# Designing a minibinder against phosphoglycerate mutase

The target is phosphoglycerate mutase from Desulfovibrio vulgaris.

Target sequence: MGVPTFETTDTPEKNASCAVILLRHAATTGGEGRAIGRTPLPLSPEGLRQAAALCKVMRQCRPAALYASPASRARDTLGPLLDECTVHLIDDMDEIDMGQWDGRTFDSIRQREPEQYNRRGRDMAHFRIPGGETFADVQRRVMTAVRHMAQGPRPAVCITHAGCLRVVACTLTRTPLEDLMSFRFSHLHGLAMTGPSSALHLEKADVTLEDLPSLL

Starting binder sequence: MITEEEFKKLKAGIKVIYINYEKGIFRVDYIDEKGKKHSLEGKLDPNKTMNQQIKEIFNEFVK

Modelled complex:
């Protein structure tokens, strides 16, 4: 067929345009050893360099849609792109709500609430942080948002958090959610997925900034 | 009802679009031609594009 005036630019190689790329926000300072969910953290000097590198790539290789967690560290990762592009801030892509643990060191939590600390270690998927979320809650809301992003313009990029990446990785690899900590994502690393929004599958398990030009 | 050309101009004033899929709501932060900030909230309709829904919110608030 070849309706040349409106078909494709062609490449129906269907290279299976990537649907959604999720990236962990850039490096921050002040969070080491702490339970960080909603506590704001500034980007570190390394994080600022990472954000500048992302901005350079995105100006050259624009995604069709740009999303981010509303957390300041995710917005700061985009930097000037927030003023240059329409960005959708997606509440569902925020980190796990750490509730009453938010901002506290894990050492302090272990010392003062050892039974709850140990319960979490035995049931990462379903332990509810006091006043916060479970990772099952996060998996549900994040996968809902990912499916919606996949229904929009493709390819899409979303700046999000390690916890969100981990729950998506569990879903796309059919890994039990209690094993989510086996997935690790460096800052500005992430994953890419493709396929119909109802049946997304993993396209690349460890996306870096160097991969973006070929995926966008 | 605003025209497509008017809609394009209004979109240029949008600073950020917030979405919460689980609660089914969105909010548009918009700066008008006079520099005044506005915050327009709506309910997500899964059968409409985001552009359609933003245009509807602007129709309601532009008079």
């Amino acid at each position: 067929m070849g309706v040349p005036t409106f078909e494709t630019t062609d490449t129906p190689e269907k290279n299976a345009s990537c649907a959604v790329i999720l990236l962990r926000h850039a490096a921050t300072t002040g969070g080491e050893g702490r339970a960080i969910g909603r506590t704001p953290l500034p980007l570190s000097p390394e994080g600022l360099r990472q954000a500048a590198a992302l901005c350079k790539v995105m100006r050259q290789c624009r995604p069709a849609a740009l999303y981010a967690s509303p957390a300041s560290r995710a917005r700061d990762t985009l930097g000037p792109l927030l003023d240059e592009c329409t960005v959708h801030l997606i509440d569902d892509m925020d980190e796990i709500d750490m509730g009453q643990w938010d901002g506290r060191t894990f050492d302090s939590i272990r010392q003062r609430e050892p039974e709850q600390y140990n319960r979490r270690g035995r049931d990462m998927a379903h332990f509810r942080i006091p006043g916060g979320e479970t990772f099952a809650d996060v998996q549900r809301r994040v996968m809902t948002a990912v499916r919606h992003m996949a229904q929009g313009p493709r390819p899409a990029v979303c700046i999000t958090h390690a916890g969100c990446l981990r729950v998506v990785a569990c879903t796309l690899t059919r890994t039990p959610l209690e094993d989510l900590m086996s997935f690790r994502f460096s800052h500005l690393h992430g994953l890419a997925m493709t396929g119909p929004s109802s049946a997304l599958h993993l396209e690349k398990a460890d996306v870096t900034l160097e991969d973006l030009p070929s995926l966008l | 009802m605003i025209t497509e050309e008017e809609f394009k101009k209004l979109k240029a004033g949008i600073k950020v679009i917030y979405i919460n899929y689980e609660k089914g709501i969105f909010r548009v932060d918009y700066i008008d031609e006079k520099g005044k900030k506005h915050s327009l909230e709506g309910k997500l309709d899964p059968n409409k594009t985001m552009n359609q829904q933003i245009k509807e919110i602007f129709n309601e608030f532009v008079k």

Nothing here was measured in an experiment: all structures and binding effects are computational predictions.

## The binder's first strand and the fold behind it

Does the V16E+I19L variant gain or lose affinity relative to the starting design? It loses a great deal of predicted affinity. Binder V16 originally rests against target L89, while binder I19 packs against target H88 and I90 and makes backbone hydrogen bonds to L89 and D91. The variant has no reliable placement on the target. A charge beside a hydrophobic leucine may be costly, but so may the altered branching at position 19.

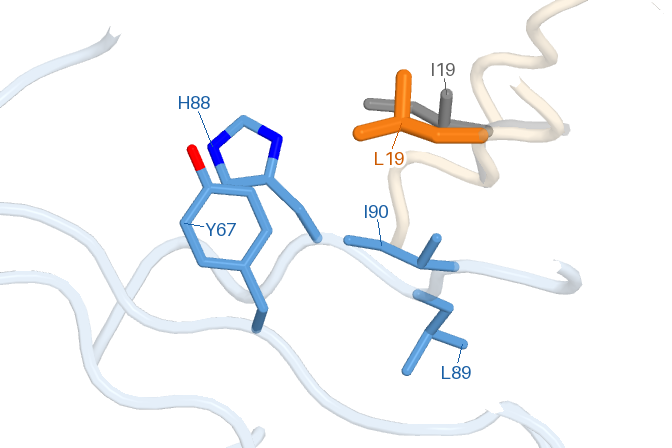
Binder substitution I19L, with the old side chain in gray, the new one in orange and target Y67, H88, L89 and I90 in blue. These views use one predicted model apiece and draw its polar contacts as dashes; the text follows the consensus of the predictions, so the two can differ.

Would V16I+N51E disrupt binding? No, it enhances predicted binding and becomes the working design. Binder I16 keeps valine's contact with target L89, and its extra carbon may fit the leucine more snugly. Position 51, in the binder's second helix, has no lasting target contact before or after. Either substitution could be responsible.

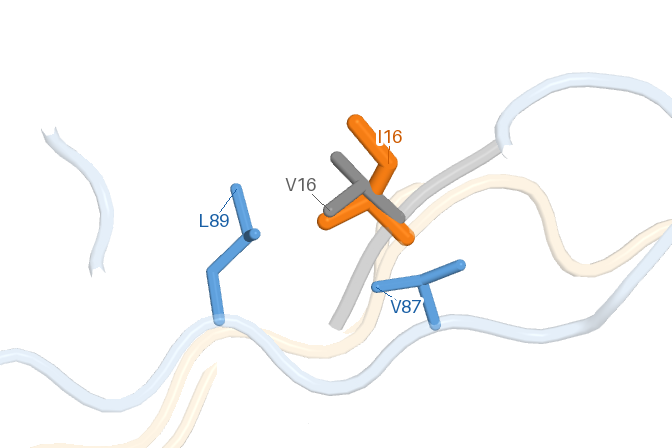
Binder V16I beside target V87 and L89.

Can I17T+N20A be regarded as beneficial for engaging the target? No, it is predicted to be highly detrimental. Binder I17 lies against target T86 and H88, with backbone hydrogen bonds to V87 and L89, and binder N20 touches and hydrogen-bonds to target D91. With less hydrophobic surface at 17 and no side-chain amide at 20, no convincing complex emerges, though this pair cannot separate the two effects.

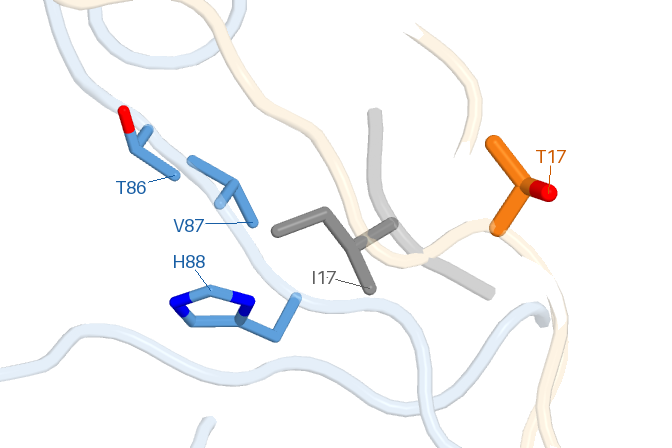
Binder I17T beside target T86, V87 and H88.

Does K37P gain or lose affinity relative to the working design? Neither, by prediction, and it is not kept. Position 37, in the binder's third strand, makes no persistent target contact with either residue. Proline often disturbs strands, but no cost is apparent here.

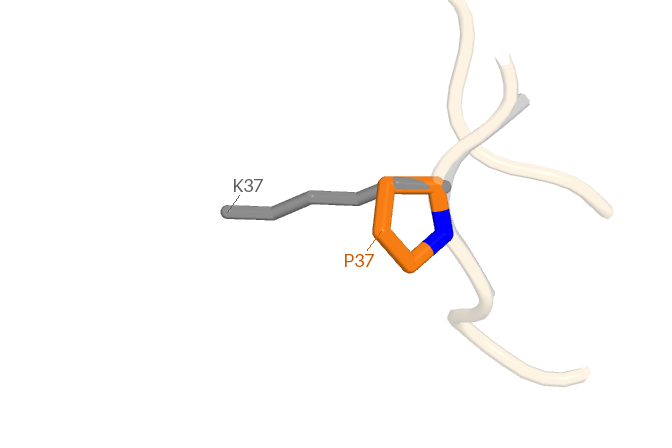
Binder K37P, with no target residue near enough to draw.

Would P46G disrupt binding? No, modelled binding looks undisturbed, and the working design stays as it is. Neither the rigid proline nor the flexible glycine in this binder loop engages the target consistently, which may explain the indifference.

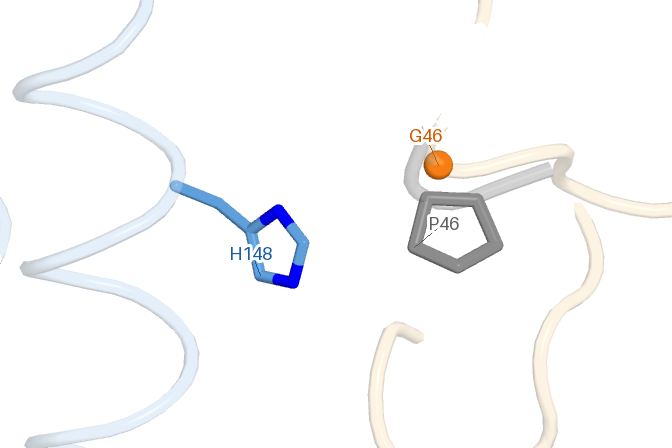
Binder P46G, shown with target H148.

## Around target T86 and H88

Is I17S beneficial for engaging the target? No, the computed effect is severely detrimental. Isoleucine covers target T86 and H88, whereas the serine variant cannot be placed with confidence. Serine could in principle make the same backbone hydrogen bonds, so the pairing of the strands probably needs side-chain packing to support it.

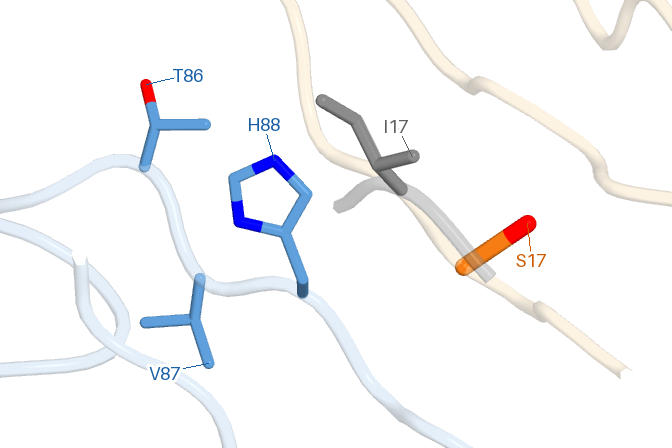
Binder I17S, overlaid on the earlier design's pose, with target T86, V87 and H88.

Does I17L gain or lose affinity? It is predicted to lose heavily. Leucine retains the contact with target H88 and the backbone bond to L89, but the binder shifts, and both the T86 contact and the backbone bond to V87 disappear. Since leucine and isoleucine are the same size, shape appears to matter as well as hydrophobicity.

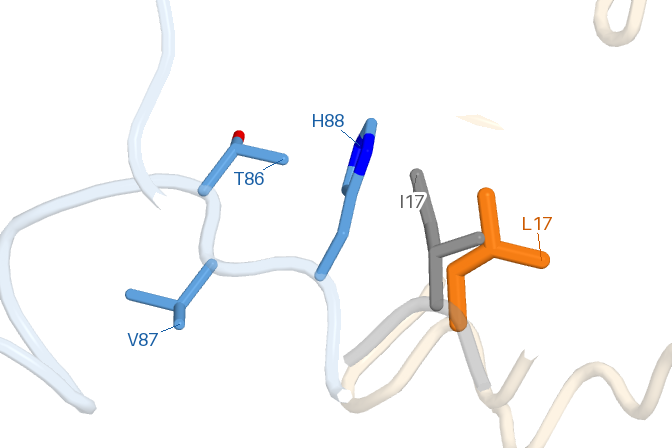
Binder I17L next to target T86, V87 and H88.

Would M50R disrupt binding? Yes, predicted binding weakens. M50, in the binder's second helix, has no regular contact with the target, and arginine only grazes target H88. So faint a contact does not explain the loss; methionine may simply suit the binder's own fold better.

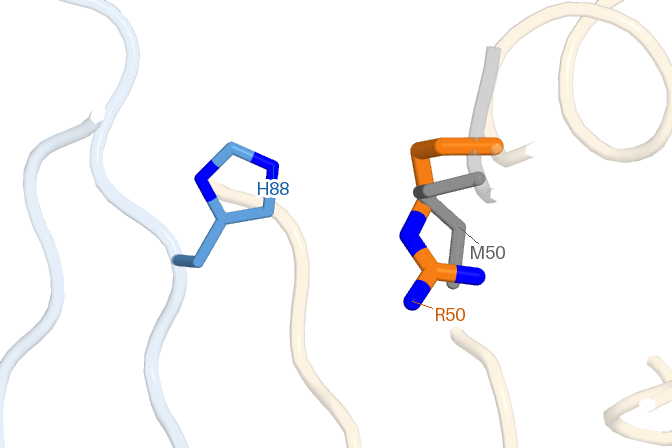
Binder M50R near target H88.

Can I17F be counted as beneficial? No, it is computed to be detrimental, though less so than serine or leucine. Phenylalanine preserves the backbone bonds to target V87 and L89 and the packing against H88, but gives up T86. Keeping both backbone bonds may soften the loss. The working design retains I17.

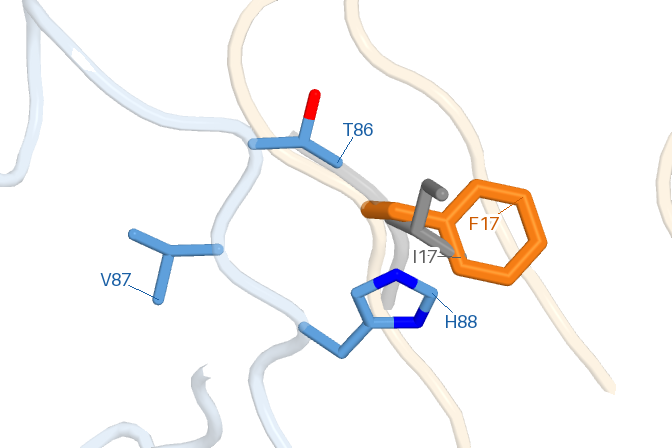
Binder I17F alongside target T86, V87 and H88.

## The second helix, the paired strand and its adjoining loop

Does E60K gain or lose affinity? It gains predicted affinity and joins V16I+N51E in the working design. Neither residue at this position in the binder's second helix holds a contact with the target, so the interface offers no explanation. The charge reversal might act through the binder's fold or through longer-range electrostatics.

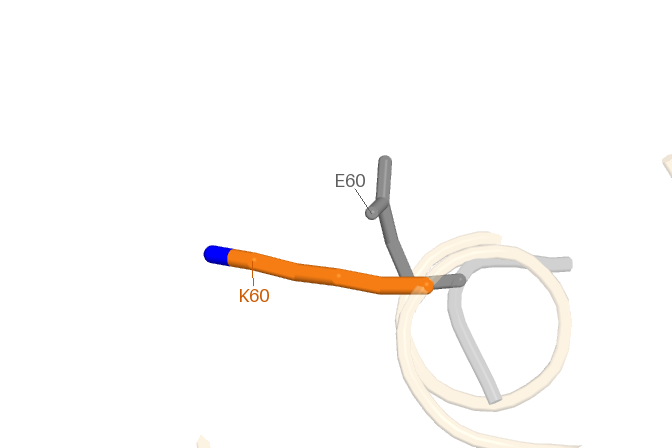
Binder E60K, with no target residue close enough to show.

Would I16W+N20K disrupt binding? Yes, modelled binding is badly disrupted. Binder I16 sits against target L89 and binder N20 hydrogen-bonds to target D91, but the variant finds no dependable binding position. Lysine might seem a natural partner for aspartate, yet its length, the bulk of tryptophan, or both may fit poorly along the paired strands.

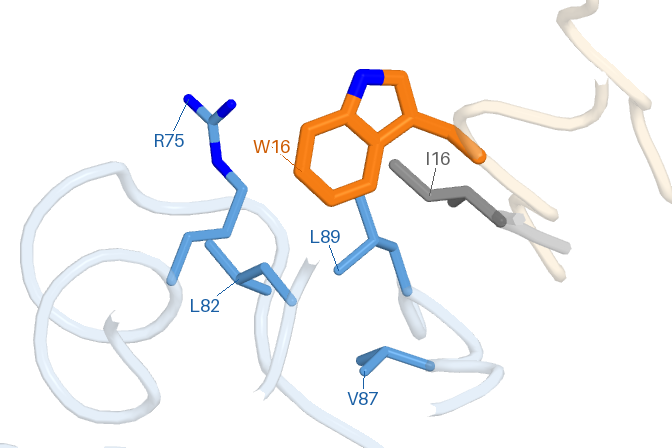
Binder I16W among target R75, L82, V87 and L89.

Is I17T on its own beneficial? No, it is predicted to be very detrimental. Isoleucine's contacts along target T86 to L89 give way to an uncertain placement, even with binder N20 intact. Threonine branches at the same carbon as isoleucine but is smaller and polar, which suggests that branching alone is not enough.

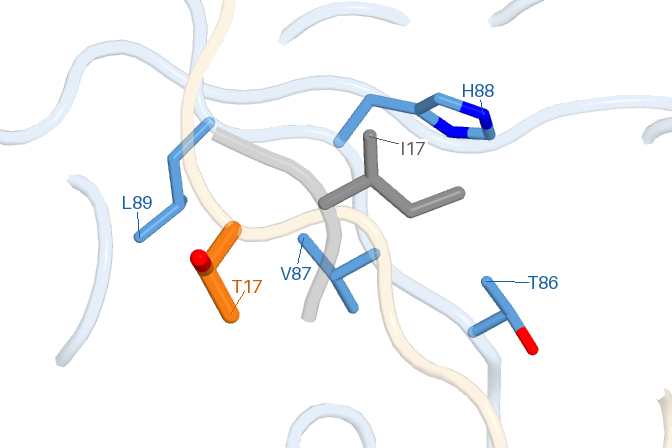
Binder I17T, superimposed on the earlier design's pose, with target T86, V87, H88 and L89.

Does I16Q+Y21A gain or lose affinity? Neither: computed affinity is about level, and the variant is not carried forward. Binder Q16 still touches target L89 and adds a hydrogen bond to the backbone of target V87. Binder A21 keeps the backbone bond to target D92 and the contacts with A145 and H148, but trades tyrosine's packing against I90 and D92 for T144.

The binder also moves. Its I19 and L44 now reach target H148 and its E22 meets target R141, while its I17 loses target T86 and the backbone bond to V87. Gains and losses plausibly cancel.

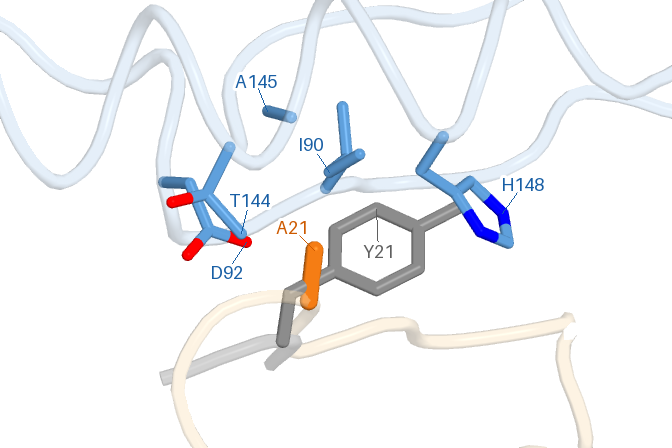
Binder Y21A with target I90, D92, T144, A145 and H148.

Would I19D+E22K disrupt binding? Yes, the predicted disruption is severe. Binder I19 normally nestles against target H88 and I90, and binder E22 forms a salt bridge with target R140 and a backbone bond to D92. No trustworthy complex is found for the variant. Lysine would remove the like-charge pairing with target D92 but could repel R140, while aspartate brings charge into a packed site. Either could do the damage.

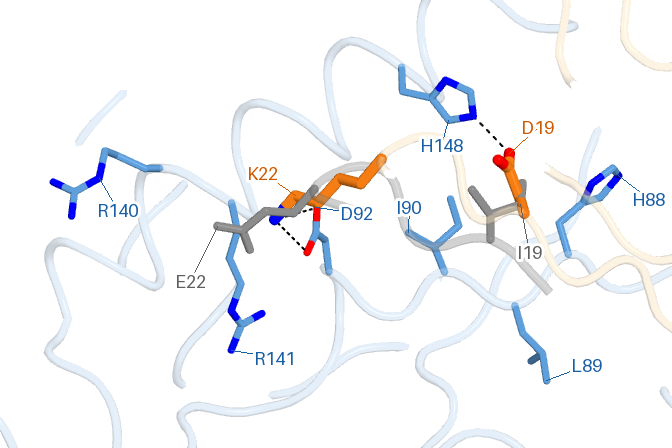
Binder I19D+E22K with target H88, L89, I90, D92, R140, R141 and H148.

Can Y18V be regarded as beneficial? No, it is strongly detrimental in the prediction. Valine touches target L89 as tyrosine does, but the binder shifts, and its I17 loses the contact with target T86 and the backbone bond to V87. Although valine generally suits strands, the larger ring may be what holds this one in position.

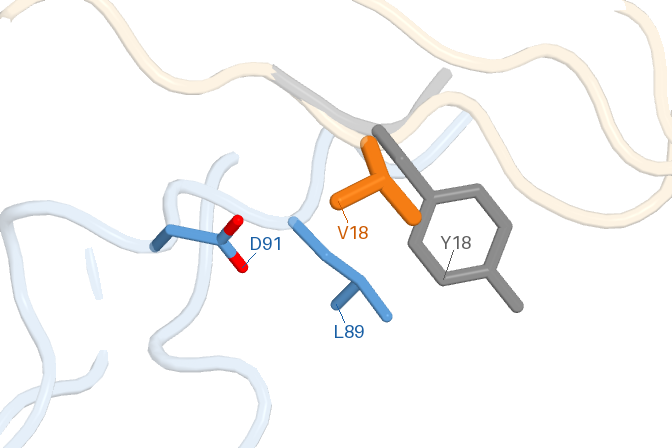
Binder Y18V beside target L89 and D91.

Does Q53N gain or lose affinity? It is predicted to gain, and it enters the working design. The substitution shortens an amide side chain in the binder's second helix by one carbon. Neither version has a sustained target contact, so the contacts leave this gain unexplained.

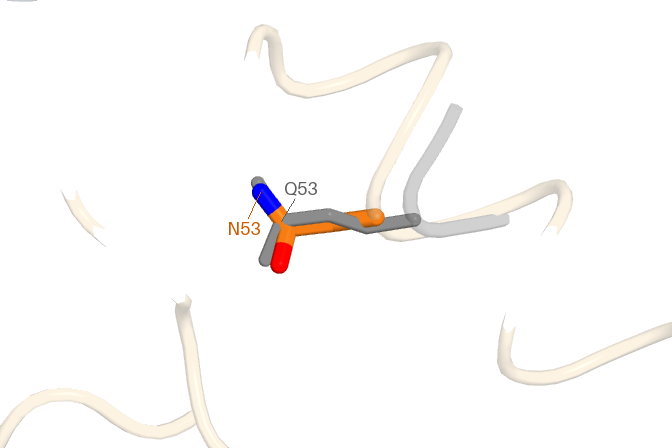
Binder Q53N, with no target residue within drawing distance.

Would I57L disrupt binding? No, predicted binding is essentially unchanged, and I57 stays. Neither residue at this position in the binder's second helix steadily touches the target, which may be why a swap so costly at position 17 is tolerated here.

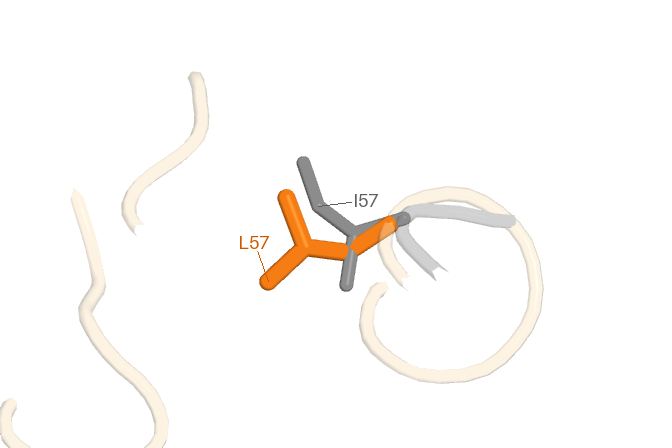
Binder I57L, with no target residue near enough to appear.

## The whole interface

The best design overall carries V16I+N51E+Q53N+E60K. Its modelled interface is confident, and it is predicted to bind far better than the starting design.

Final binder sequence: MITEEEFKKLKAGIKIIYINYEKGIFRVDYIDEKGKKHSLEGKLDPNKTMEQNIKEIFNKFVK

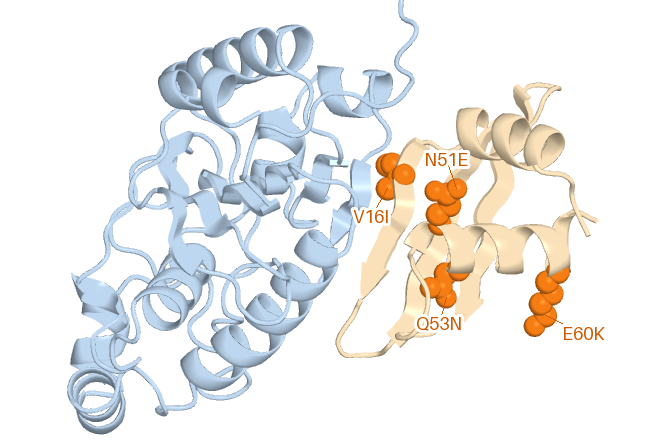
The final complex, with the target in pale blue, the binder in pale orange and the side chains that differ from the start as orange spheres.

The predictions favor a binder strand paired with the target's backbone from V87 to D91, held by hydrogen bonds from binder I17 and I19 and, in the final design, K15. At binder position 17 they prefer isoleucine, against target T86 and H88, over serine, threonine, leucine or phenylalanine. At position 18, beside target L89, they prefer tyrosine to valine.

The favored design also sets binder I16 against target L89, I19 against target H88 and I90, the N20 amide at target D91 and the acidic E22 at target R140. These positions were changed only in pairs, so their individual needs are less certain. Binder Y21 reaches target A145 and H148, although alanine is tolerated there together with Q16 in a shifted pose.

The predictions argue against replacing binder I17, shrinking Y18 to valine, placing arginine at 50, or making paired substitutions that put charge on the first strand. They favor preserving the strand's contacts while exploring the second helix, where changes at 53 and 60 improve computed binding without any lasting contact with the target.